Side-chain replacements in a minibinder against a TrmB family regulator

The target was a TrmB family transcriptional regulator from Halobacteria, possibly just one domain of it. Its site combined the N-terminal residues, nearby helix and strand surfaces, and a loop leading into a charged helix that carries a tryptophan.

Target sequence: MRYKVAPPPRSLSFLRTAREAIPLVPDSEADCCRAIQTATDVTARETAQKYLVFLQALGLVAESERGYYRTQTDPDRAALASAFEDSVFGVDALLGALGSEPVDAEAAFDTLRDEVPRWERERHADWEAVWLDRVTNLLEWAVLFGLAEETADGYRQSTDGTNQ

Starting 63-residue minibinder: GPSAETLEQERLFEEFAREFLAQARENRRENGEEDTEEARKRVKKDLYKAFDDYLKDYYKRNR

Predicted complex (target, then binder):
């Protein structure tokens, strides 16, 4: 699954709350976005849509011909980490660019510049700013899911080093 | 160098864009519209949005 935009980072509690707002019986995108806006502090519809798509990338929400619905997947941290790594564009490359020495978001982005497709660079006049923001969001989600570690000096590979 | 995933998106875009732009030129000709810089910019904007939607659908079909 190739979801190229992660929304601004939130907590595991937020993800669970947003997931629970999505019905078990399929509902329209508009109604699911409204449900997220009602259940969380997300005020903008466009932002709610980004979280709906992100829940789908994490395997917590699925899409059918009749709309979106909540899956039976338990949102434990290890399962979320695996889904994030498998489904979100650029995550594998980002994690592969991290080492034991911390780097800030700009340095991580500089390592990943070649991963930004040409059509994306042409689409955005300020594509470096757009993609730096996207990389920053990916790093923060990676830290939340235990795939990376944030230190005072920046981001580095997880010292746990295990797929737990 | 770029990942296999990035290179695949580049290839898909080139194929999609070629067809999209050919259709846009045909539509402009049929409607008697002028080929202005503003029209080209608008078509490019539509191209990127259309490809974004195509790409999401492509990955759903090819999981």
């Amino acid at each position: 699954m190739r979801y190229k935009v992660a929304p601004p980072p939130r907590s595991l509690s937020f993800l669970r709350t947003a997931r629970e707002a999505i019905p078990l019986v399929p509902d329209s995108e508009a109604d699911c976005c409204r449900a997220i806006q009602t259940a969380t502090d997300v005020t903008a519809r466009e932002t709610a849509q980004k979280y709906l798509v992100f829940l789908q990338a994490l395997g917590l929400v699925a899409e059918s011909e009749r709309g979106y619905y909540r899956t039976q997947t338990d949102p434990d941290r290890a399962a979320l980490a695996s889904a994030f790594e498998d489904s979100v564009f650029g995550v594998d490359a980002l994690l592969g660019a991290l080492g034991s020495e911390p780097v800030d978001a700009e340095a991580a982005f500089d390592t990943l510049r070649d991963e930004v497709p040409r059509w994306e660079r042409e689409r955005h006049a300020d594509w470096e700013a757009v993609w730096l923001d996207r990389v920053t969001n990916l790093l923060e989600w990676a830290v939340l899911f235990g795939l990376a570690e944030e230190t005072a000096d920046g981001y580095r590979q997880s010292t746990d080093g295990t797929n737990q | 160098g770029p990942s296999a995933e990035t290179l695949e998106q580049e290839r898909l875009f080139e194929e999609f864009a070629r067809e999209f732009l050919a259709q846009a030129r045909e539509n402009r000709r049929e409607n008697g519209e002028e080929d202005t810089e503003e029209a080209r910019k608008r078509v490019k904007k539509d191209l990127y949005k259309a490809f974004d939607d195509y790409l999401k659908d492509y990955y759903k079909r090819n999981r």

All structures and binding effects here were computed rather than measured, and could be mistaken.

At the start, the binder's N-terminal end and first helix lay along target Glu115 to Trp119, while its second helix reached target Trp119, Arg123, Arg2, Lys4 and Glu63. Each variant was compared with the parent, meaning the best design up to that point.

1. Introducing Q9I+F13Q+Y59K was predicted to lower binding sharply. Binder Phe13 had rested against target Trp119 and binder Tyr59 against target Arg2, while binder Gln9 only grazed the site. The variant could not be placed reliably. Losing the aromatic rings plausibly removed useful packing surface.

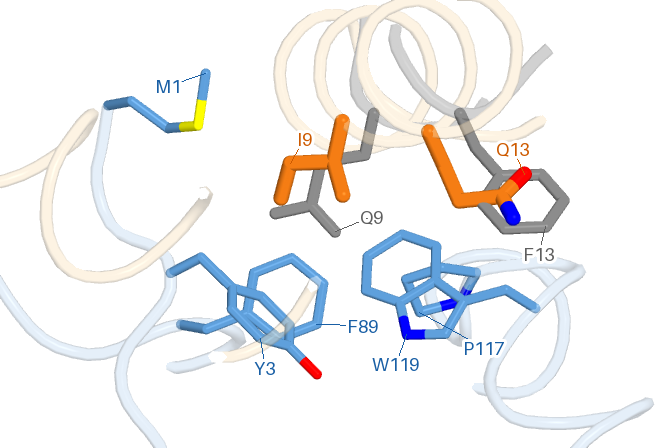
Q9I+F13Q near target Phe89, Pro117 and Trp119, with old side chains gray, new ones orange and target residues blue. These views use one predicted model apiece and draw its polar contacts as dashes; only those that persist from model to model count as bonds in the text.

2. S3I+T6G was flagged for a large predicted affinity loss. Binder Ser3 and Thr6 had both hydrogen-bonded to target Glu115, with the threonine also touching target Pro117. No dependable complex emerged. Neither new residue has a hydroxyl, and glycine may also have loosened the first helix.

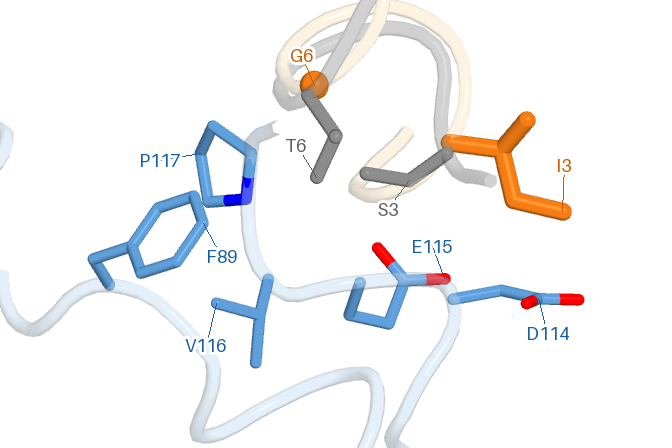
S3I+T6G laid onto the parent's pose, beside target Glu115 and Pro117.

3. In the Y48M+D52G+R63Q variant, predicted recognition of the target was poorer than in the parent. Binder Tyr48 had leaned on target Glu122 and Arg123, and binder Asp52 had formed salt bridges with target Lys4 and Arg123. Binder Arg63 hardly reached target Met1. The new arrangement was uncertain, but glycine could not have preserved that charge pairing.

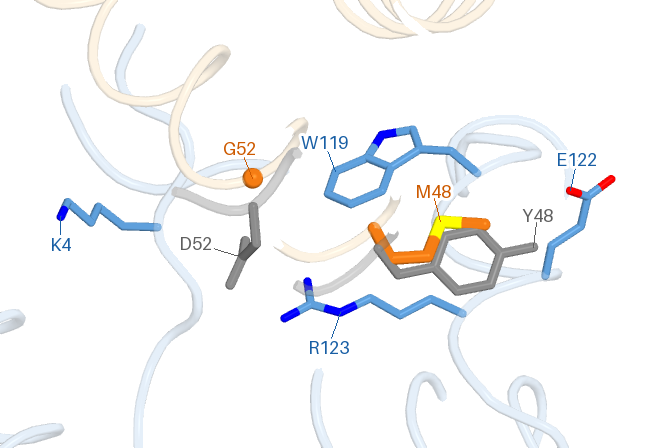
Y48M+D52G near target Lys4, Glu122 and Arg123.

4. The complex bearing E5D+E26A+K56L was predicted to be tighter, and this variant became the parent. Binder Lys56 had lacked a lasting partner, whereas leucine settled against target Tyr3 and Val53, suggesting useful hydrophobic burial. Binder Asp5 kept target Phe89 but lost the salt bridge to target Arg2, and position 26 stayed off the interface. Binder Tyr48 gained contact with target Trp119, binder Lys60 hydrogen-bonded to target Tyr68, and binder Pro2 left target Asp114. No replacement could be credited alone.

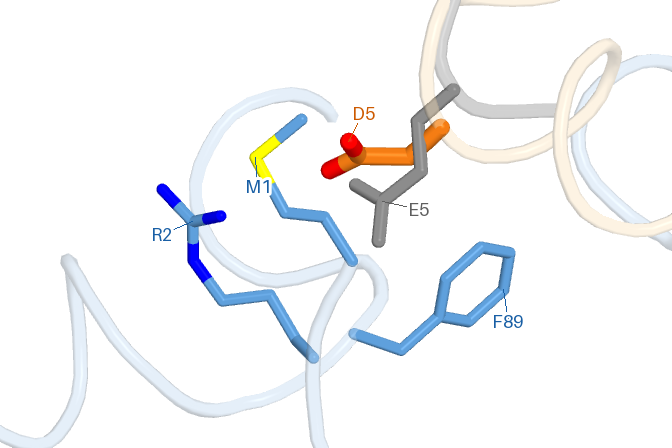
E5D near target Met1, Arg2 and Phe89.

5. The prediction for T6Y+L56M was that binding went far down. No trustworthy pose remained. Tyrosine was probably too large to reproduce the threonine's hydrogen bonds to target Glu115, and methionine may have fitted target Tyr3 and Val53 less well than leucine.

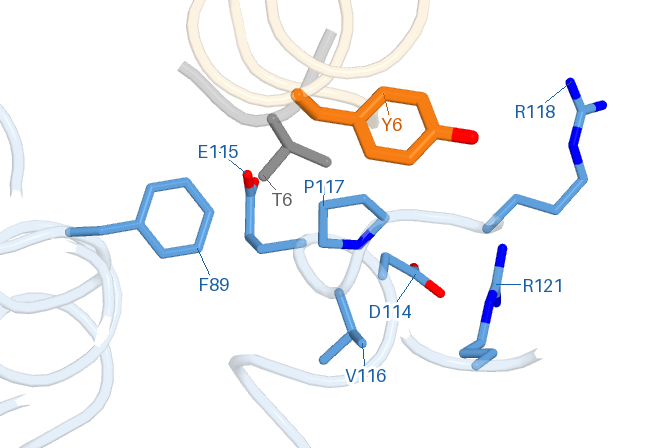
T6Y near target Glu115, Val116 and Pro117.

6. Y48R+R63K in the binder was expected to lower affinity greatly. Binder Tyr48 had lain against target Trp119 and Arg123, while position 63 was peripheral. Placing arginine beside target Arg123 may have caused repulsion, though the model was too uncertain to show it.

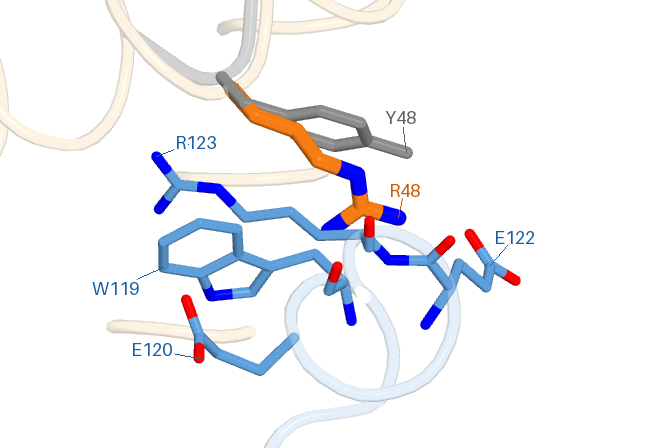
Y48R overlaid on the parent's pose, beside target Trp119 and Arg123.

7. Introducing F13L+Y59L lowered predicted binding steeply. Binder Leu13 still touched target Trp119, and binder Leu59 extended its reach from target Arg2 to Met1 and Tyr3. Polar contacts appeared with target Trp119 and Glu122, while binder Gln9 and Glu10 slipped off target Pro117. These contacts did not readily explain so large a drop. Perhaps leucine was a poor substitute for a flat ring.

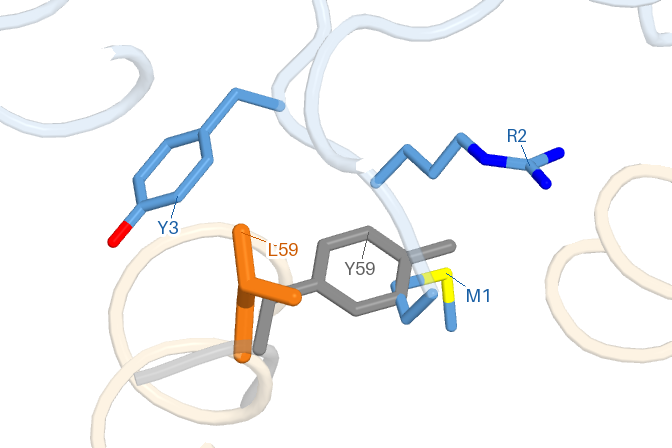
Y59L beside target Met1, Arg2 and Tyr3.

8. E10R+F13Y+Y59G drew a flag for a large computed affinity loss. Binder Glu10 had hydrogen-bonded to the backbone of target Arg118, a role ill suited to arginine. The other replacements added a hydroxyl near target Trp119 and removed the ring beside target Arg2. Without a credible pose, any of these could have been responsible.

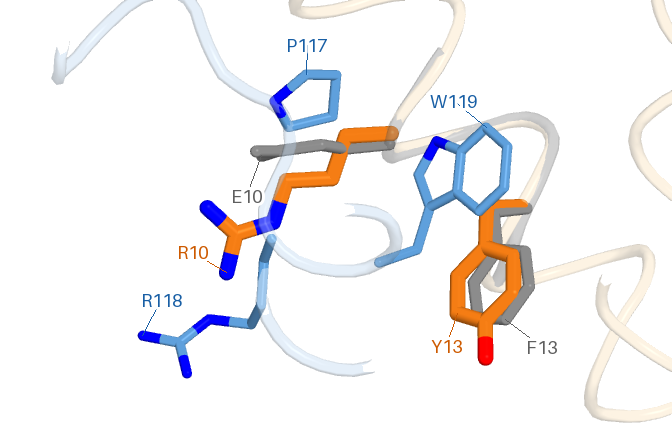
E10R+F13Y laid onto the parent's pose, near target Pro117, Arg118 and Trp119.

9. In the D5Y+T6K+Q9W variant, modelled recognition was far poorer than in the parent. The original residues had fitted around target Phe89, Glu115 and Pro117, and the variant found no convincing placement. Larger side chains probably crowded this patch, despite lysine's potential attraction to the glutamate.

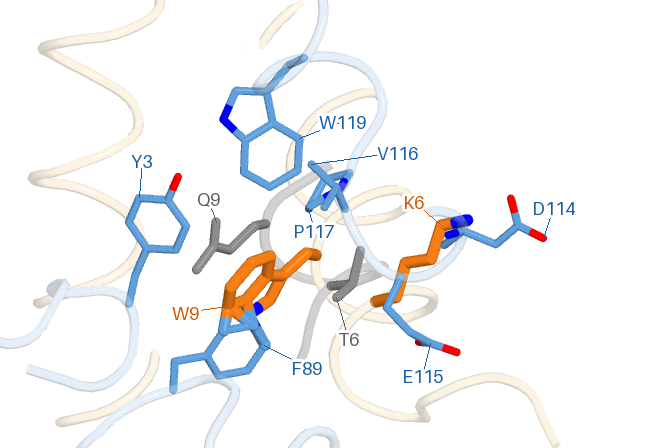
T6K+Q9W near target Phe89, Glu115 and Pro117.

10. The complex bearing E10D+Y48V was predicted to be looser than the parent's. Binder Asp10 kept the backbone hydrogen bond to target Arg118 and added another to the backbone of target Trp119, a residue that binder Gln9 now also bonded. However, binder Val48 retained only target Arg123, losing the tryptophan. Binder Asp52 and Lys60 also lost their links to target Lys4 and Tyr68, respectively. Losses along the second helix apparently outweighed the gains.

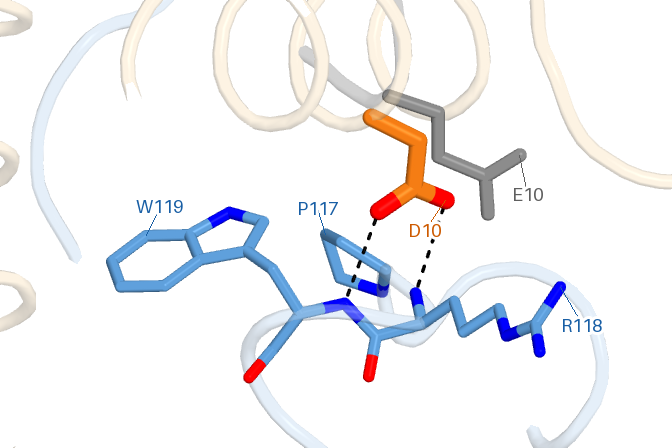
E10D beside target Pro117, Arg118 and Trp119.

11. The call for K41E+A50S was that predicted binding stayed about flat, so the parent was kept. Neither position engaged the target steadily before or after, which probably explains why even a charge reversal was tolerated.

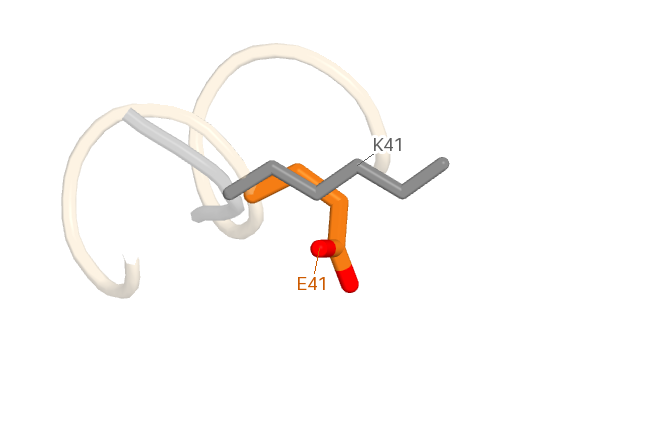
K41E, with no target residue close enough to draw.

12. E8S+R63G was expected to lower affinity. Binder position 8 had no persistent partner in either design, and position 63 only brushed target Met1 in both. The contacts did not explain the decline.

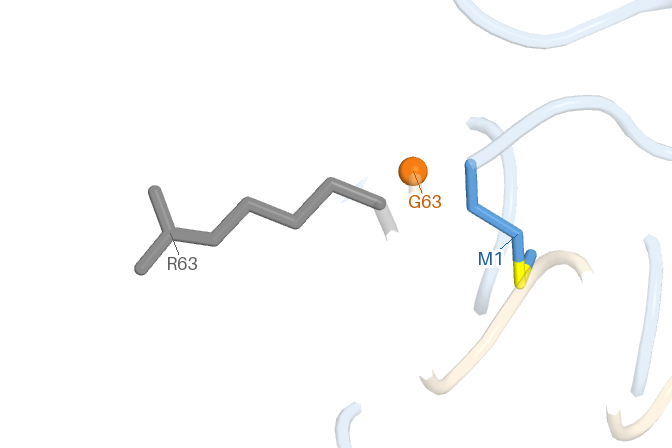
R63G near target Met1.

13. Introducing Q9P+R63E was predicted to weaken binding greatly. Binder Gln9 had sat against target Phe89 and Pro117, while binder Arg63 was marginal. The variant's position was unresolved. Proline lacks the amide hydrogen needed within a helix and may have distorted this one.

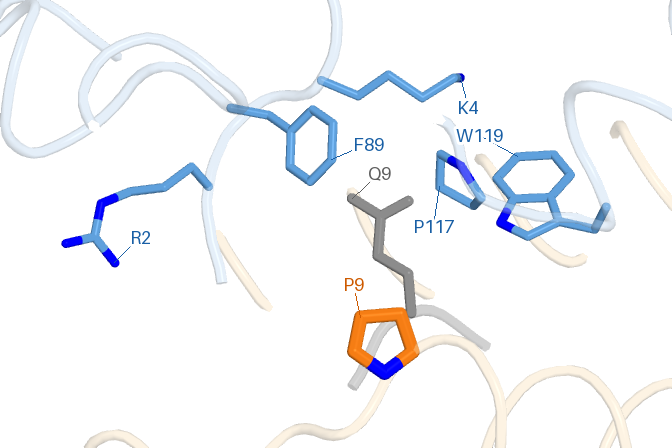
Q9P overlaid on the parent's pose, near target Phe89, Pro117 and Trp119.

14. E10D+Y58W was flagged for a predicted affinity gain and became the parent. Binder Asp10 again hydrogen-bonded to the backbone of target Arg118 and Trp119, and binder Gln9 again bonded to the tryptophan. A short carboxylate suits the exposed amides at a helix's start. Binder Trp58 reached target Met1, which the tyrosine had not held. Either replacement could have contributed, and the contrast with variant 10 suggested that the accompanying replacement mattered.

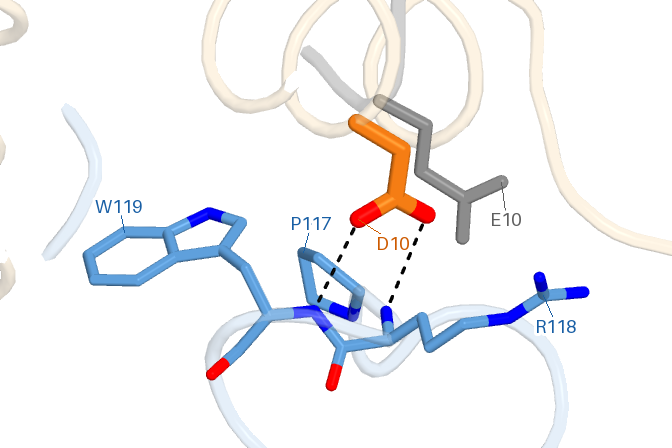
E10D with target Pro117, Arg118 and Trp119.

15. In the F13W+D52S variant, computed recognition was far poorer than in the parent. Binder Trp13 still met target Trp119, but binder Tyr48 no longer did. Binder Ser52 gave up the salt bridges to target Lys4 and Arg123. Lost charge pairing and a bulkier ring were both plausible causes.

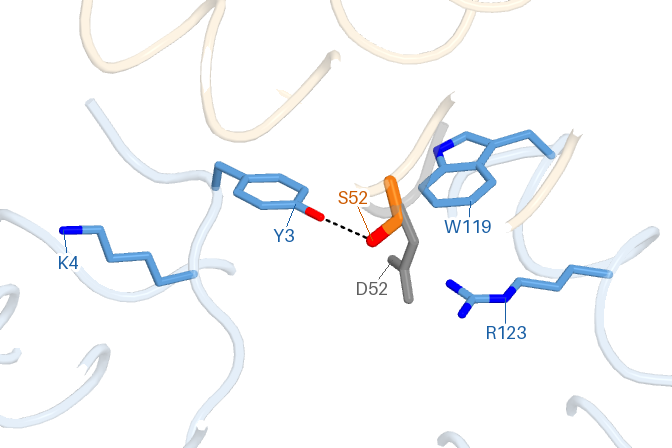
D52S near target Lys4, Trp119 and Arg123.

16. The complex bearing S3N+D10E+K60N was modelled as much looser than the parent's. Binder Asn3 kept the backbone hydrogen bond to target Glu115 but lost the side-chain one. Binder Glu10 traded the backbone bond to target Trp119 for a salt bridge with target Arg118. Binder Asn60 bonded to target Gln56 instead of target Glu63 and Tyr68. The new contacts apparently did not repay those lost.

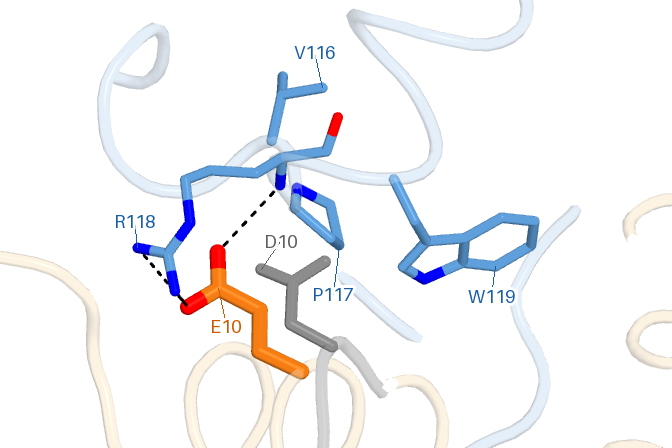
D10E beside target Pro117, Arg118 and Trp119.

17. The call for Y48R+F51W was that predicted binding went far down. Binder Tyr48 and Phe51 had both pressed against target Trp119, and no reliable complex was found without them. As in variant 6, arginine may have been repelled by target Arg123, while the new tryptophan may have crowded the aromatic cluster.

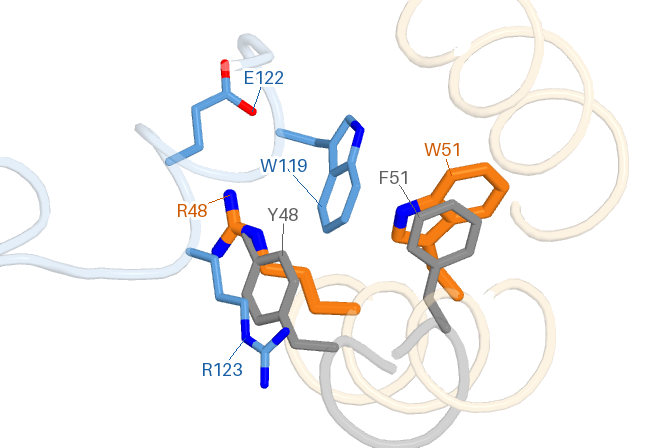
Y48R+F51W near target Trp119, Glu122 and Arg123.

The best design was variant 14, carrying E5D+E10D+E26A+K56L+Y58W. It was predicted to bind far better than the starting design, with a confidently modelled interface.

Final sequence: GPSADTLEQDRLFEEFAREFLAQARANRRENGEEDTEEARKRVKKDLYKAFDDYLLDWYKRNR

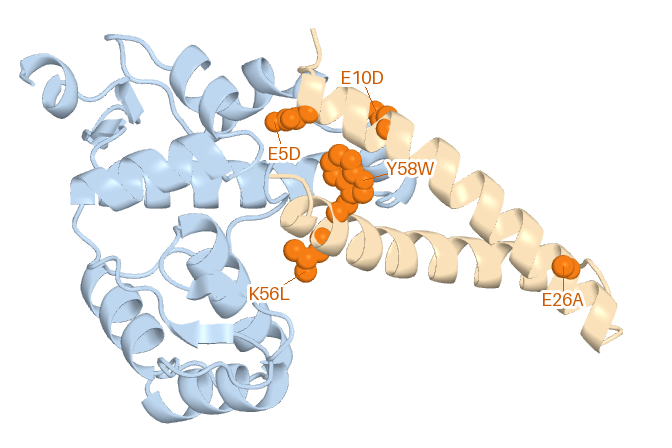
The final complex, with the target pale blue, the binder pale orange and side chains that differ from the start as orange spheres.

The predictions favored an aromatic cluster of binder Phe13, Tyr48 and Phe51 around target Trp119. Beside it they favored compact polar residues: the hydroxyls of binder Ser3 and Thr6 for target Glu115, binder Gln9 for target Pro117 and Trp119, and binder Asp10 for the backbone of target Arg118 and Trp119. Complementary charges paired binder Asp5 with target Arg2, binder Asp52 with target Lys4 and Arg123, and binder Lys60 with target Glu63. Hydrophobic binder Leu56 covered target Tyr3 and Val53, while the rings of binder Trp58 and Tyr59 met the target's N-terminus.

The predictions disfavored variants that added bulk at binder positions 6 and 9, put proline in the first helix, altered the aromatic cluster or Tyr59, or removed the charges at 52 and 60. Because replacements always came in groups, these preferences for individual positions remained inferences.